# Substitution variants of an antibody Fv against UPF0102 protein ENL34_12030

The target is UPF0102 protein ENL34_12030, from an unclassified Chloroflexota bacterium.

Target (its residues are written without a prefix): MSRTKVSLGRYGEEIAAQALIRNGLTLIARNWRCTYGEVDLIARSGGDLYFIEVRTRRGSTGPTPEQSLTWRKRLHMGNVARAYLGEHIDDAVHTWHLSFVAITVDAYNQPGRITFYRDLDGPPEELVLRTGDPQMMPPGITS

Starting antibody, the first template (heavy chain H:, light chain L:, each numbered sequentially): VH: EVQLVQSGAEVKKPGASVKVSCKASGYDITDDSTYWVRQAPGQGLEWIGEILLRYNYINFNEKFKSRATLTVDTSTSTAYLELSSLRSEDTAVYYCAREDPDFYWGQGTLVTVSS VL: DIQMTQSPSSLSASVGDRVTITCKASQNVYKYLAWFQQKPGKAPKGLIYSASKLYSGVPSRFSGSGSGTDFTLTISSLQPEDFATYYCQQQYSPPDTFGQGTKVEIK

Predicted starting complex, target first:
């Protein structure tokens, strides 16, 4: 019998979106597309705009931007970001960043660590996903 | 548990085409590049091309550009390399690969081109 | 195309030896260089990315160094499972060319 399924990547994107919001960022867009491709999430904190790639891995060790985003992928990310900026003039934005969220999940698809790199070459920071909110759990996940 | 499983060995005559499949599991095939590399018997590794759907990007080694096609079927999580106008020098093991989080390779597909 | 030249093409060594393999690019590839190990009949395995970073599970006896055009893979104390062919690959400019390979054989 057919069931609605969500890929691990789509599940990770939802976890990331909720974690960013909980940690004080404003979510601007999801899966924004242009001729140069797609960015997973766009978020803002003050005058900083973040173009965010999300990667999710099963296990205890999350991916890093150095492993996941080769030089060519970073170039493509930049093209998408510049396309967005050209279409969306916002005087409140002073700078923008290519960013990365790493998520681990266990064998039962429960989120583990959620790590945010505001800049791809910058330090990581841990995001919290408080237990007081409903746990995001789609009906089924396949990869 | 990233895994890339390729189609079985093929024997072809010169002038024919071959289509090698690479089924991906453990990740979203649209989020990362699928690379294609070949290795002729007793020889080194040769980069064929790359397909990365997230950024609408396909690129080839110029040597193969006129004869190679890279596609992805997202509904089956399967990447394909098709190589046409085969010659005996196309005899090789063909690999698919991806880099995130570690560099994972398919098991290889031997394509033999002989008359 | 960026040409990648490895030296030596082959070498013989004993368990416990320090092995050094070099890779020279025909143009600046910055740090965008990877190293792979391949055993006969098997797919290659990633060792090093970004010139010097180890992939997960790669033993610490492997190390990489260099930037620009000159790169080195070092095995500090060769183990029996390290007899293989090693390839460098530049990942800066398509095509992502490989070196011709260096076969490390038991002496």
């Amino acid at each position: 019998m057919s069931r609605t399924k969500v890929s691990l990547g789509r599940y990770g994107e939802e976890i990331a979106a909720q974690a960013l919001i909980r940690n004080g960022l404003t979510l601007i867009a999801r899966n924004w597309r242009c001729t140069y491709g797609e960015v997973d999430l766009i978020a803002r904190s003050g005058g900083d705009l973040y173009f965010i790639e999300v990667r999710t891995r099963r296990g205890s060790t999350g991916p890093t931007p150095e492993q996941s985003l080769t030089w060519r992928k970073r170039l493509h990310m930049g093209n998408v970001a510049r396309a967005y900026l050209g279409e969306h003039i916002d005087d409140a934005v002073h700078t923008w960043h290519l960013s990365f969220v790493a998520i681990t999940v266990d064998a039962y698809n429960q989120p583990g660590r959620i790590t945010f790199y505001r800049d791809l070459d910058g330090p990581p920071e841990e995001l919290v996903l408080r237990t007081g909110d409903p746990q995001m759990m789609p009906p089924g996940i396949t990869s | 548990e990233v895994q890339l499983v390729q189609s079985g060995a093929e024997v072809k005559k010169p002038g024919a085409s071959v289509k090698v499949s690479c089924k991906a599991s453990g990740y979203d095939i649209t989020d990362d590049s699928t690379y294609w590399v070949r290795q002729a018997p007793g020889q080194g590794l040769e980069w064929i091309g790359e397909i990365l759907l997230r950024y609408n990007y396909i690129n080839f080694n110029e040597k193969f550009k006129s004869r190679a096609t890279l596609t992805v079927d997202t509904s089956t999580s399967t990447a394909y390399l098709e190589l046409s106008s085969l010659r005996s020098e196309d005899t090789a093991v063909y690999y698919c690969a991806r880099e995130d989080p570690d560099f994972y390779w398919g098991q290889g597909t031997l394509v033999t081109v002989s008359s | 195309d960026i040409q990648m030249t490895q030296s030596p093409s082959s070498l013989s060594a004993s368990v416990g030896d320090r092995v050094t393999i070099t890779c020279k690019a025909s143009q600046n590839v910055y740090k965008y260089l990877a190293w792979f190990q391949q055993k006969p009949g098997k797919a290659p395995k990633g060792l090093i990315y970004s010139a010097s970073k180890l992939y997960s599970g790669v033993p610490s006896r492997f190390s990489g160094s260099g930037s620009g055009t000159d790169f080195t893979l070092t095995i500090s104390s060769l183990q029996p499972e390290d007899f293989a062919t090693y390839y460098c690959q530049q990942q800066y400019s398509p095509p992502d060319t490989f070196g011709q390979g260096t076969k490390v054989e038991i002496k």

The structures and the effects on binding described here are all computed, the effects being read from how a structure prediction model scored each interface; nothing was measured.

1. The first variant carried three substitutions: H:N56R, H:D100G and L:Y92N. It scored below the template, which was kept. H:Asn56, in CDR-H2, had used its side chain to hydrogen-bond to the backbone of Thr35. H:Arg56 bonded to the backbone of Cys34 instead and lay against Gly37, but sat near the like charge of Arg33. In CDR-H3, H:Asp100 had formed a salt bridge with Arg55 and a hydrogen bond to Ser68; H:Gly100 kept only slight contact with Gln67 and Thr70. In CDR-L3, L:Tyr92 had stacked its bulk against Trp71, which L:Asn92 hardly reached. Lost charge pairing and lost aromatic contact may both have contributed, but the three changes cannot be separated.

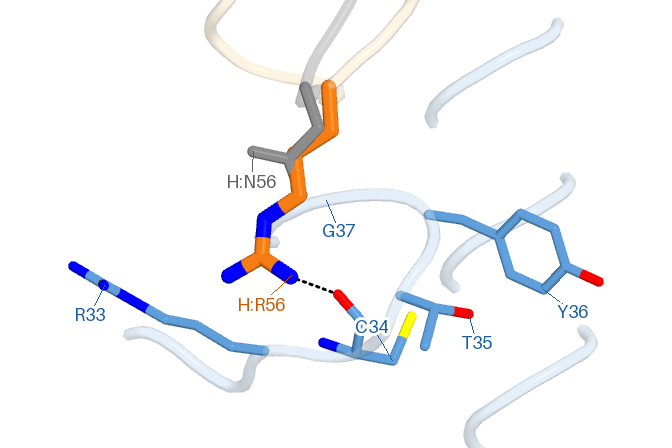
H:N56R near target residues Arg33, Cys34, Thr35, Tyr36 and Gly37, with the old side chain in gray, the new one in orange and the target in blue. The close-ups each come from a single predicted structure, whose polar contacts are dashed; some don't hold up in repeat predictions, and the text doesn't count them.

2. The next variant made one substitution in CDR-H1, H:D32Y. Its predicted affinity was lower, so the template did not change. H:Asp32 had formed a salt bridge with Lys73, whereas H:Tyr32 rested against Arg55. Other contacts appeared: H:Tyr57 hydrogen-bonded to Arg72, H:Asp100 paired with Lys73, and L:Lys31 paired with Glu66. These evidently did not compensate in the prediction, probably because a neutral tyrosine cannot replace a negative charge facing a lysine.

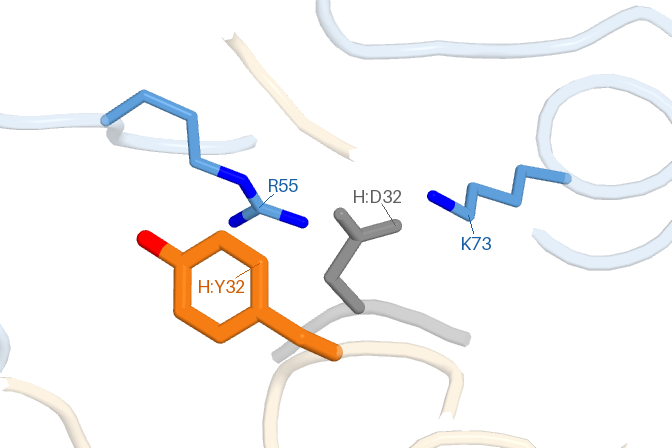
H:D32Y beside target residues Arg55 and Lys73.

3. Three light-chain substitutions came together here: L:Y49N, L:Y92Q and L:D96Q. The variant fell far behind the template in the prediction and was not carried forward. In the template, L:Tyr49, a framework residue, lay against Glu66 and Gln67, L:Tyr92 covered Trp71, and L:Asp96 formed a salt bridge with Arg72. The model could not place the variant reliably, so it offers no new contacts to compare. Replacing two aromatic rings and one negative charge with neutral polar side chains plausibly removed too much at once, though the share of each is unknown.

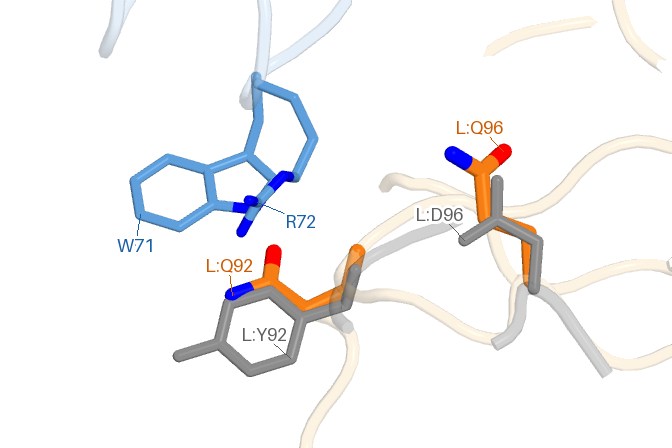
L:Y92Q and L:D96Q near target residues Trp71 and Arg72.

4. In CDR-H2, the single substitution H:Y57R was tried. This variant scored below the template, which stayed in place. H:Tyr57 had rested against both Arg72 and His76; H:Arg57 kept the contact with His76 and lost the one with Arg72. A new salt bridge between L:Lys31 and Glu66 did not make up the difference. The likely reason is that arginine lacks the aromatic ring that tyrosine lays against this patch.

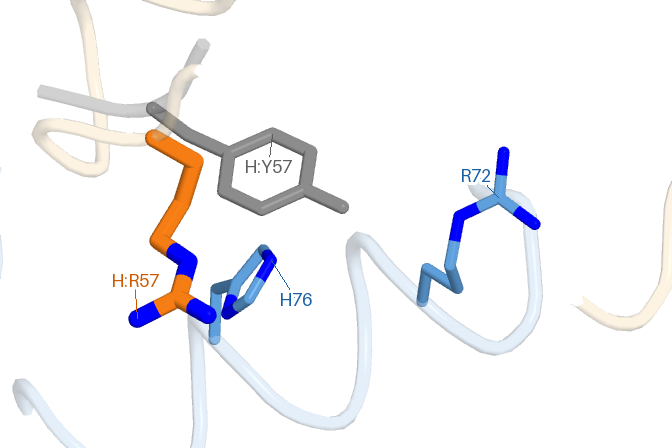
H:Y57R at target residues Arg72 and His76.

5. This variant combined H:D31Y and H:D32E in CDR-H1 with L:K53L in CDR-L2. Its predicted affinity was about level with the template's, and the template was retained. H:Asp31 had sat near the like charge of Asp40 while its backbone hydrogen-bonded to Arg55; H:Tyr31 hydrogen-bonded to Glu13 instead. H:Glu32 preserved the salt bridge with Lys73. L:Leu53 still touched Glu66 but could no longer pair with its charge, a role that L:Lys31 took up. Elsewhere, H:Asp100 exchanged Arg55 for Lys73 as its salt-bridge partner and lost its bond to Ser68, and H:Arg54 lost its packing against Glu53. Gains and losses may have balanced, with the negative charge at H:32 conserved.

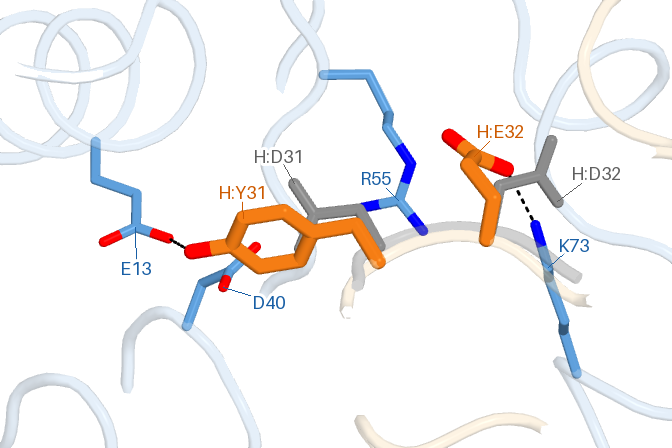
H:D31Y and H:D32E near target residues Glu13, Asp40, Arg55 and Lys73.

6. Three heavy-chain substitutions were joined: H:D32F, H:Y57N and H:D100G. The result was a predicted affinity far lower than the template's, and the template stood. The positions had supplied a salt bridge with Lys73 (H:Asp32), contact with Arg72 and His76 (H:Tyr57), and a salt bridge with Arg55 plus a hydrogen bond to Ser68 (H:Asp100). No dependable placement of the variant emerged. Two negative charges facing basic residues were removed along with an aromatic ring, which probably explains much of the drop, but not how it divides among the three.

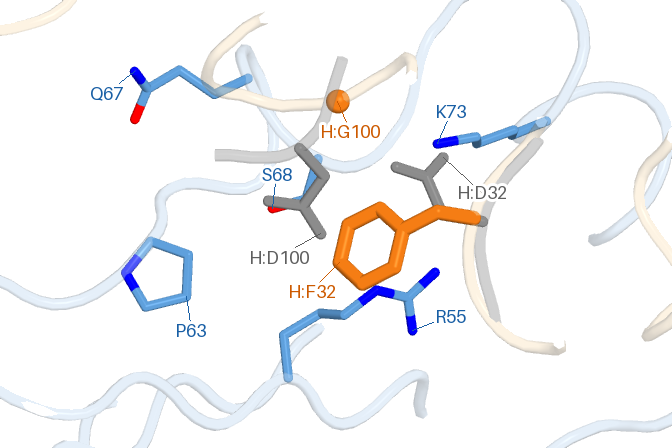
H:D32F and H:D100G, with the variant laid onto the earlier design's pose, near target residues Arg55, Pro63, Gln67, Ser68 and Lys73.

7. Another light-chain set followed: L:Y32W in CDR-L1, L:Y55P in CDR-L2 and L:Q91R in CDR-L3. It came out ahead of the template in the prediction and became the new template. L:Tyr32 had lain against Trp71 alone; L:Trp32 covered Thr70, Trp71 and Arg74. Position L:55 had no steady target contact before or after, and L:Arg91, like L:Gln91, made only light contact. H:Tyr57 gained a hydrogen bond to Arg72, H:Pro101 now met Gln67, and L:Lys31 paired with Glu66, while H:Arg54, H:Tyr55 and H:Asp100 each lost a contact. The broader aromatic surface of tryptophan is a plausible source of the gain, but the set was never split.

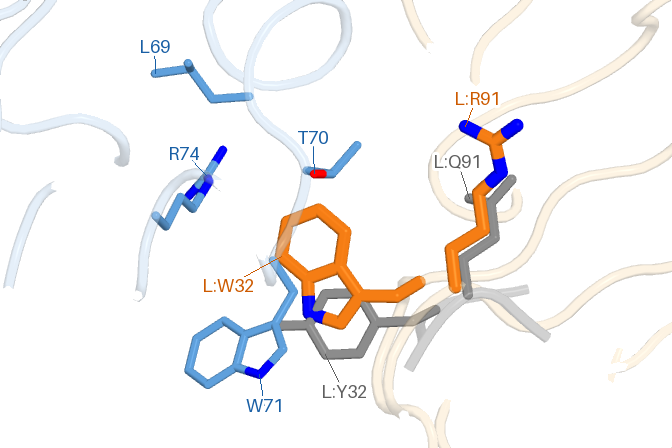
L:Y32W and L:Q91R near target residues Leu69, Thr70, Trp71 and Arg74.

8. On this new template, H:Y57N was tested alone. The variant scored below the template and was set aside. H:Tyr57 had both packed against and hydrogen-bonded to Arg72, and also touched His76; H:Asn57 kept only His76. The salt bridges from L:Lys31 and L:Lys53 to Glu66 disappeared as well. Asparagine, small and without a ring, probably covers too little of this patch.

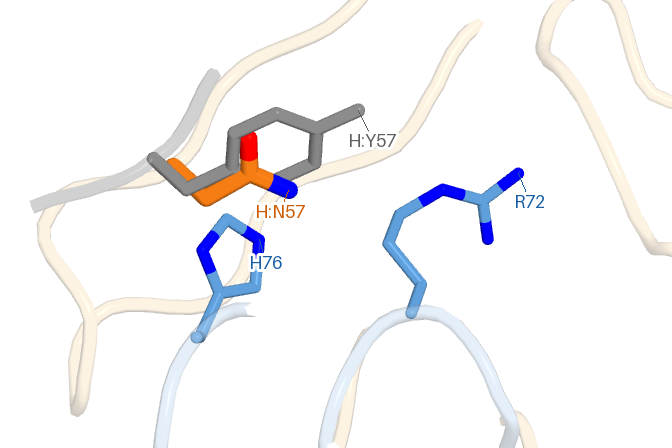
H:Y57N at target residues Arg72 and His76.

9. The light chain was changed at three positions: L:S50I, L:Y92N and L:D96E. Predicted affinity was far lower, and the template remained. L:Ser50 had only grazed Glu66, L:Tyr92 had covered Trp71, and L:Asp96 had paired with Arg72. The model gave no trustworthy placement for the new side chains. Losing the aromatic ring at L:92 may have hurt, yet L:Glu96 kept its negative charge, so charge loss does not explain this result, and the individual effects remain unresolved.

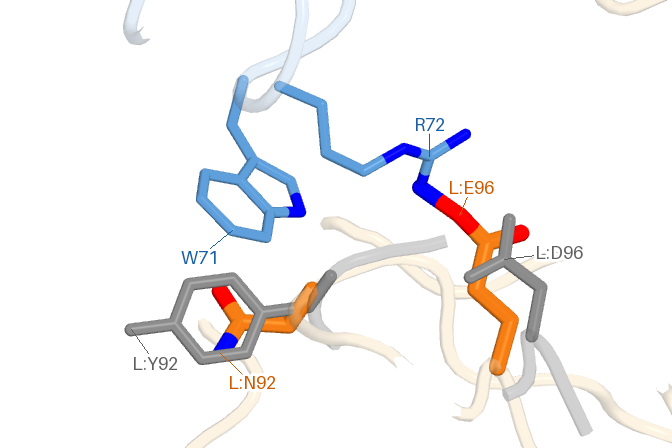
L:Y92N and L:D96E near target residues Trp71 and Arg72.

10. H:L52V, in CDR-H2, was a modest change of one hydrophobic residue for another. It still came out behind the template, which was kept. H:Leu52 had made light contact with Lys73 and His76, and H:Val52 made none that was steady. H:Tyr55 gained a hydrogen bond to Glu53 and contact with Lys73, but H:Tyr57 lost its hydrogen bond to Arg72. Valine's smaller side chain may simply fill less space here.

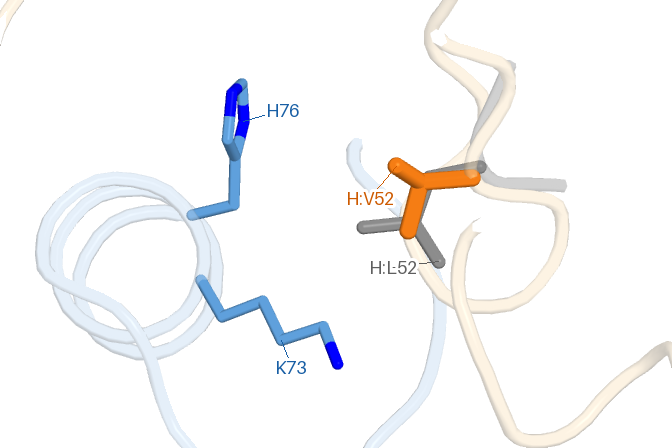
H:L52V near target residues Lys73 and His76.

11. In CDR-H3, H:P101S was made alone. Its predicted affinity was higher, and it became the template. H:Pro101 had only rested against Gln67. H:Ser101 kept that contact and added side-chain hydrogen bonds to the backbone of Glu66 and Gln67, although L:Lys53 lost its salt bridge with Glu66. A small residue that can hydrogen-bond to the target here probably suits the site better than proline.

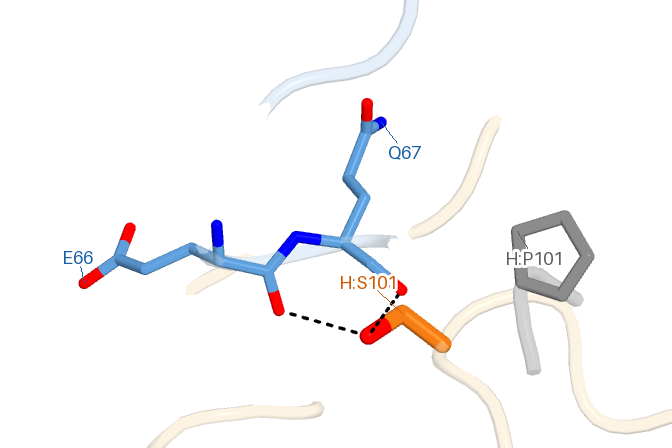
H:P101S, with the old binder laid onto the new pose, near target residues Glu66 and Gln67.

12. The same position was then changed again, by H:S101A. The score was about the same, and the serine template was retained. H:Ala101 lost the side-chain hydrogen bonds, but its backbone bonded to the backbone of Gln67 and it still packed there. That exchange may account for the even result.

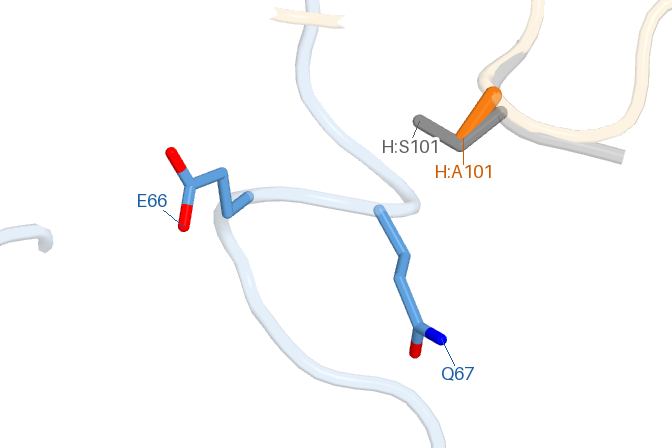
H:S101A near target residues Glu66 and Gln67.

13. H:S33R placed a long, charged side chain in CDR-H1. The variant scored far below the template, which was unchanged. H:Ser33 had touched Lys73 only lightly, and the model found no reliable placement for the arginine form. A large positive side chain beside a lysine probably brings both crowding and repulsion.

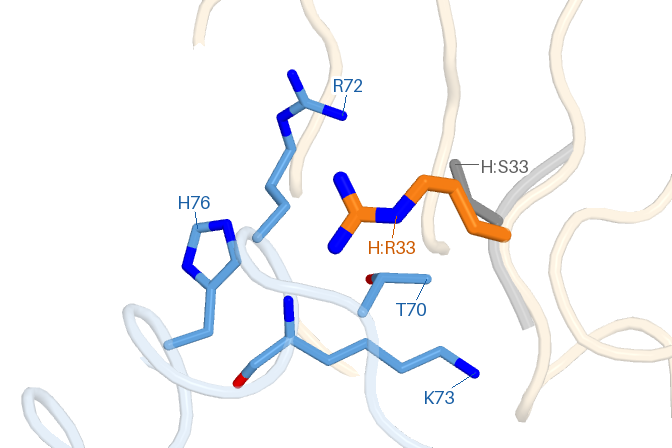
H:S33R, with the variant laid onto the earlier design's pose, near target residues Thr70, Arg72, Lys73 and His76.

14. The substitution H:R54K, in CDR-H2, exchanged one positive side chain for another. It scored above the template and replaced it. H:Arg54 had packed against Glu38 and formed salt bridges with Glu38, Asp40 and Glu53. H:Lys54 kept the packing and the pairing with Asp40 and Glu53, and a backbone-to-backbone hydrogen bond with Glu38 appeared. Both residues suit an acidic patch by charge; the contacts do not clearly show why lysine was favored.

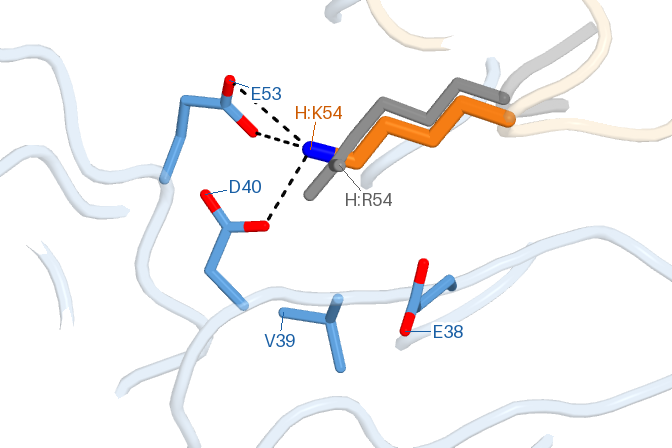
H:R54K near target residues Glu38, Val39, Asp40 and Glu53.

The H:R54K variant was the best design overall, with a predicted affinity far higher than the starting antibody's. It carries L:Y32W, L:Y55P, L:Q91R, H:P101S and H:R54K.

Best design: VH: EVQLVQSGAEVKKPGASVKVSCKASGYDITDDSTYWVRQAPGQGLEWIGEILLKYNYINFNEKFKSRATLTVDTSTSTAYLELSSLRSEDTAVYYCAREDSDFYWGQGTLVTVSS VL: DIQMTQSPSSLSASVGDRVTITCKASQNVYKWLAWFQQKPGKAPKGLIYSASKLPSGVPSRFSGSGSGTDFTLTISSLQPEDFATYYCQQRYSPPDTFGQGTKVEIK

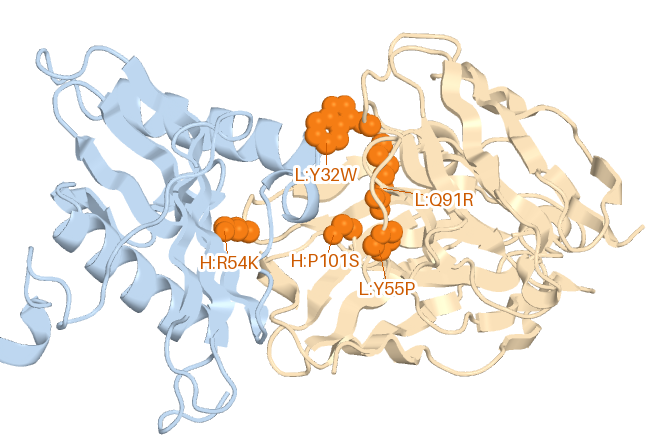
The whole final complex, with the target in pale blue, the binder in pale orange and the side chains that differ from the start as orange spheres.

What this target wants from a binder, as far as the predictions go, is charge matched to two patches and aromatic surface between them. Facing the basic patch of Arg55, Arg72 and Lys73, they favor a negative side chain at H:32, where tyrosine alone scored lower and glutamate was tolerated within a set. H:Glu50 and L:Asp96 both pair with Arg72, but H:50 was never varied and L:96 changed only in company. Facing Glu38, Asp40 and Glu53, H:54 needs a positive side chain, with lysine favored over arginine.

Tyrosine is favored at H:57, against Arg72 and His76, since arginine and asparagine each scored lower alone. Aromatic residues also appear to suit L:32 and L:92, around Trp71, though both were varied only in sets. H:Tyr55, against His76, Met77 and Val80, was not tested. At H:101, serine was favored over proline and alanine matched it, so a small residue that can hydrogen-bond near Gln67 seems sufficient. H:52 favors leucine over the smaller valine.

The predictions advise against arginine at H:33, against neutral replacements for H:Asp32, and against removing several aromatic or charged contacts at once.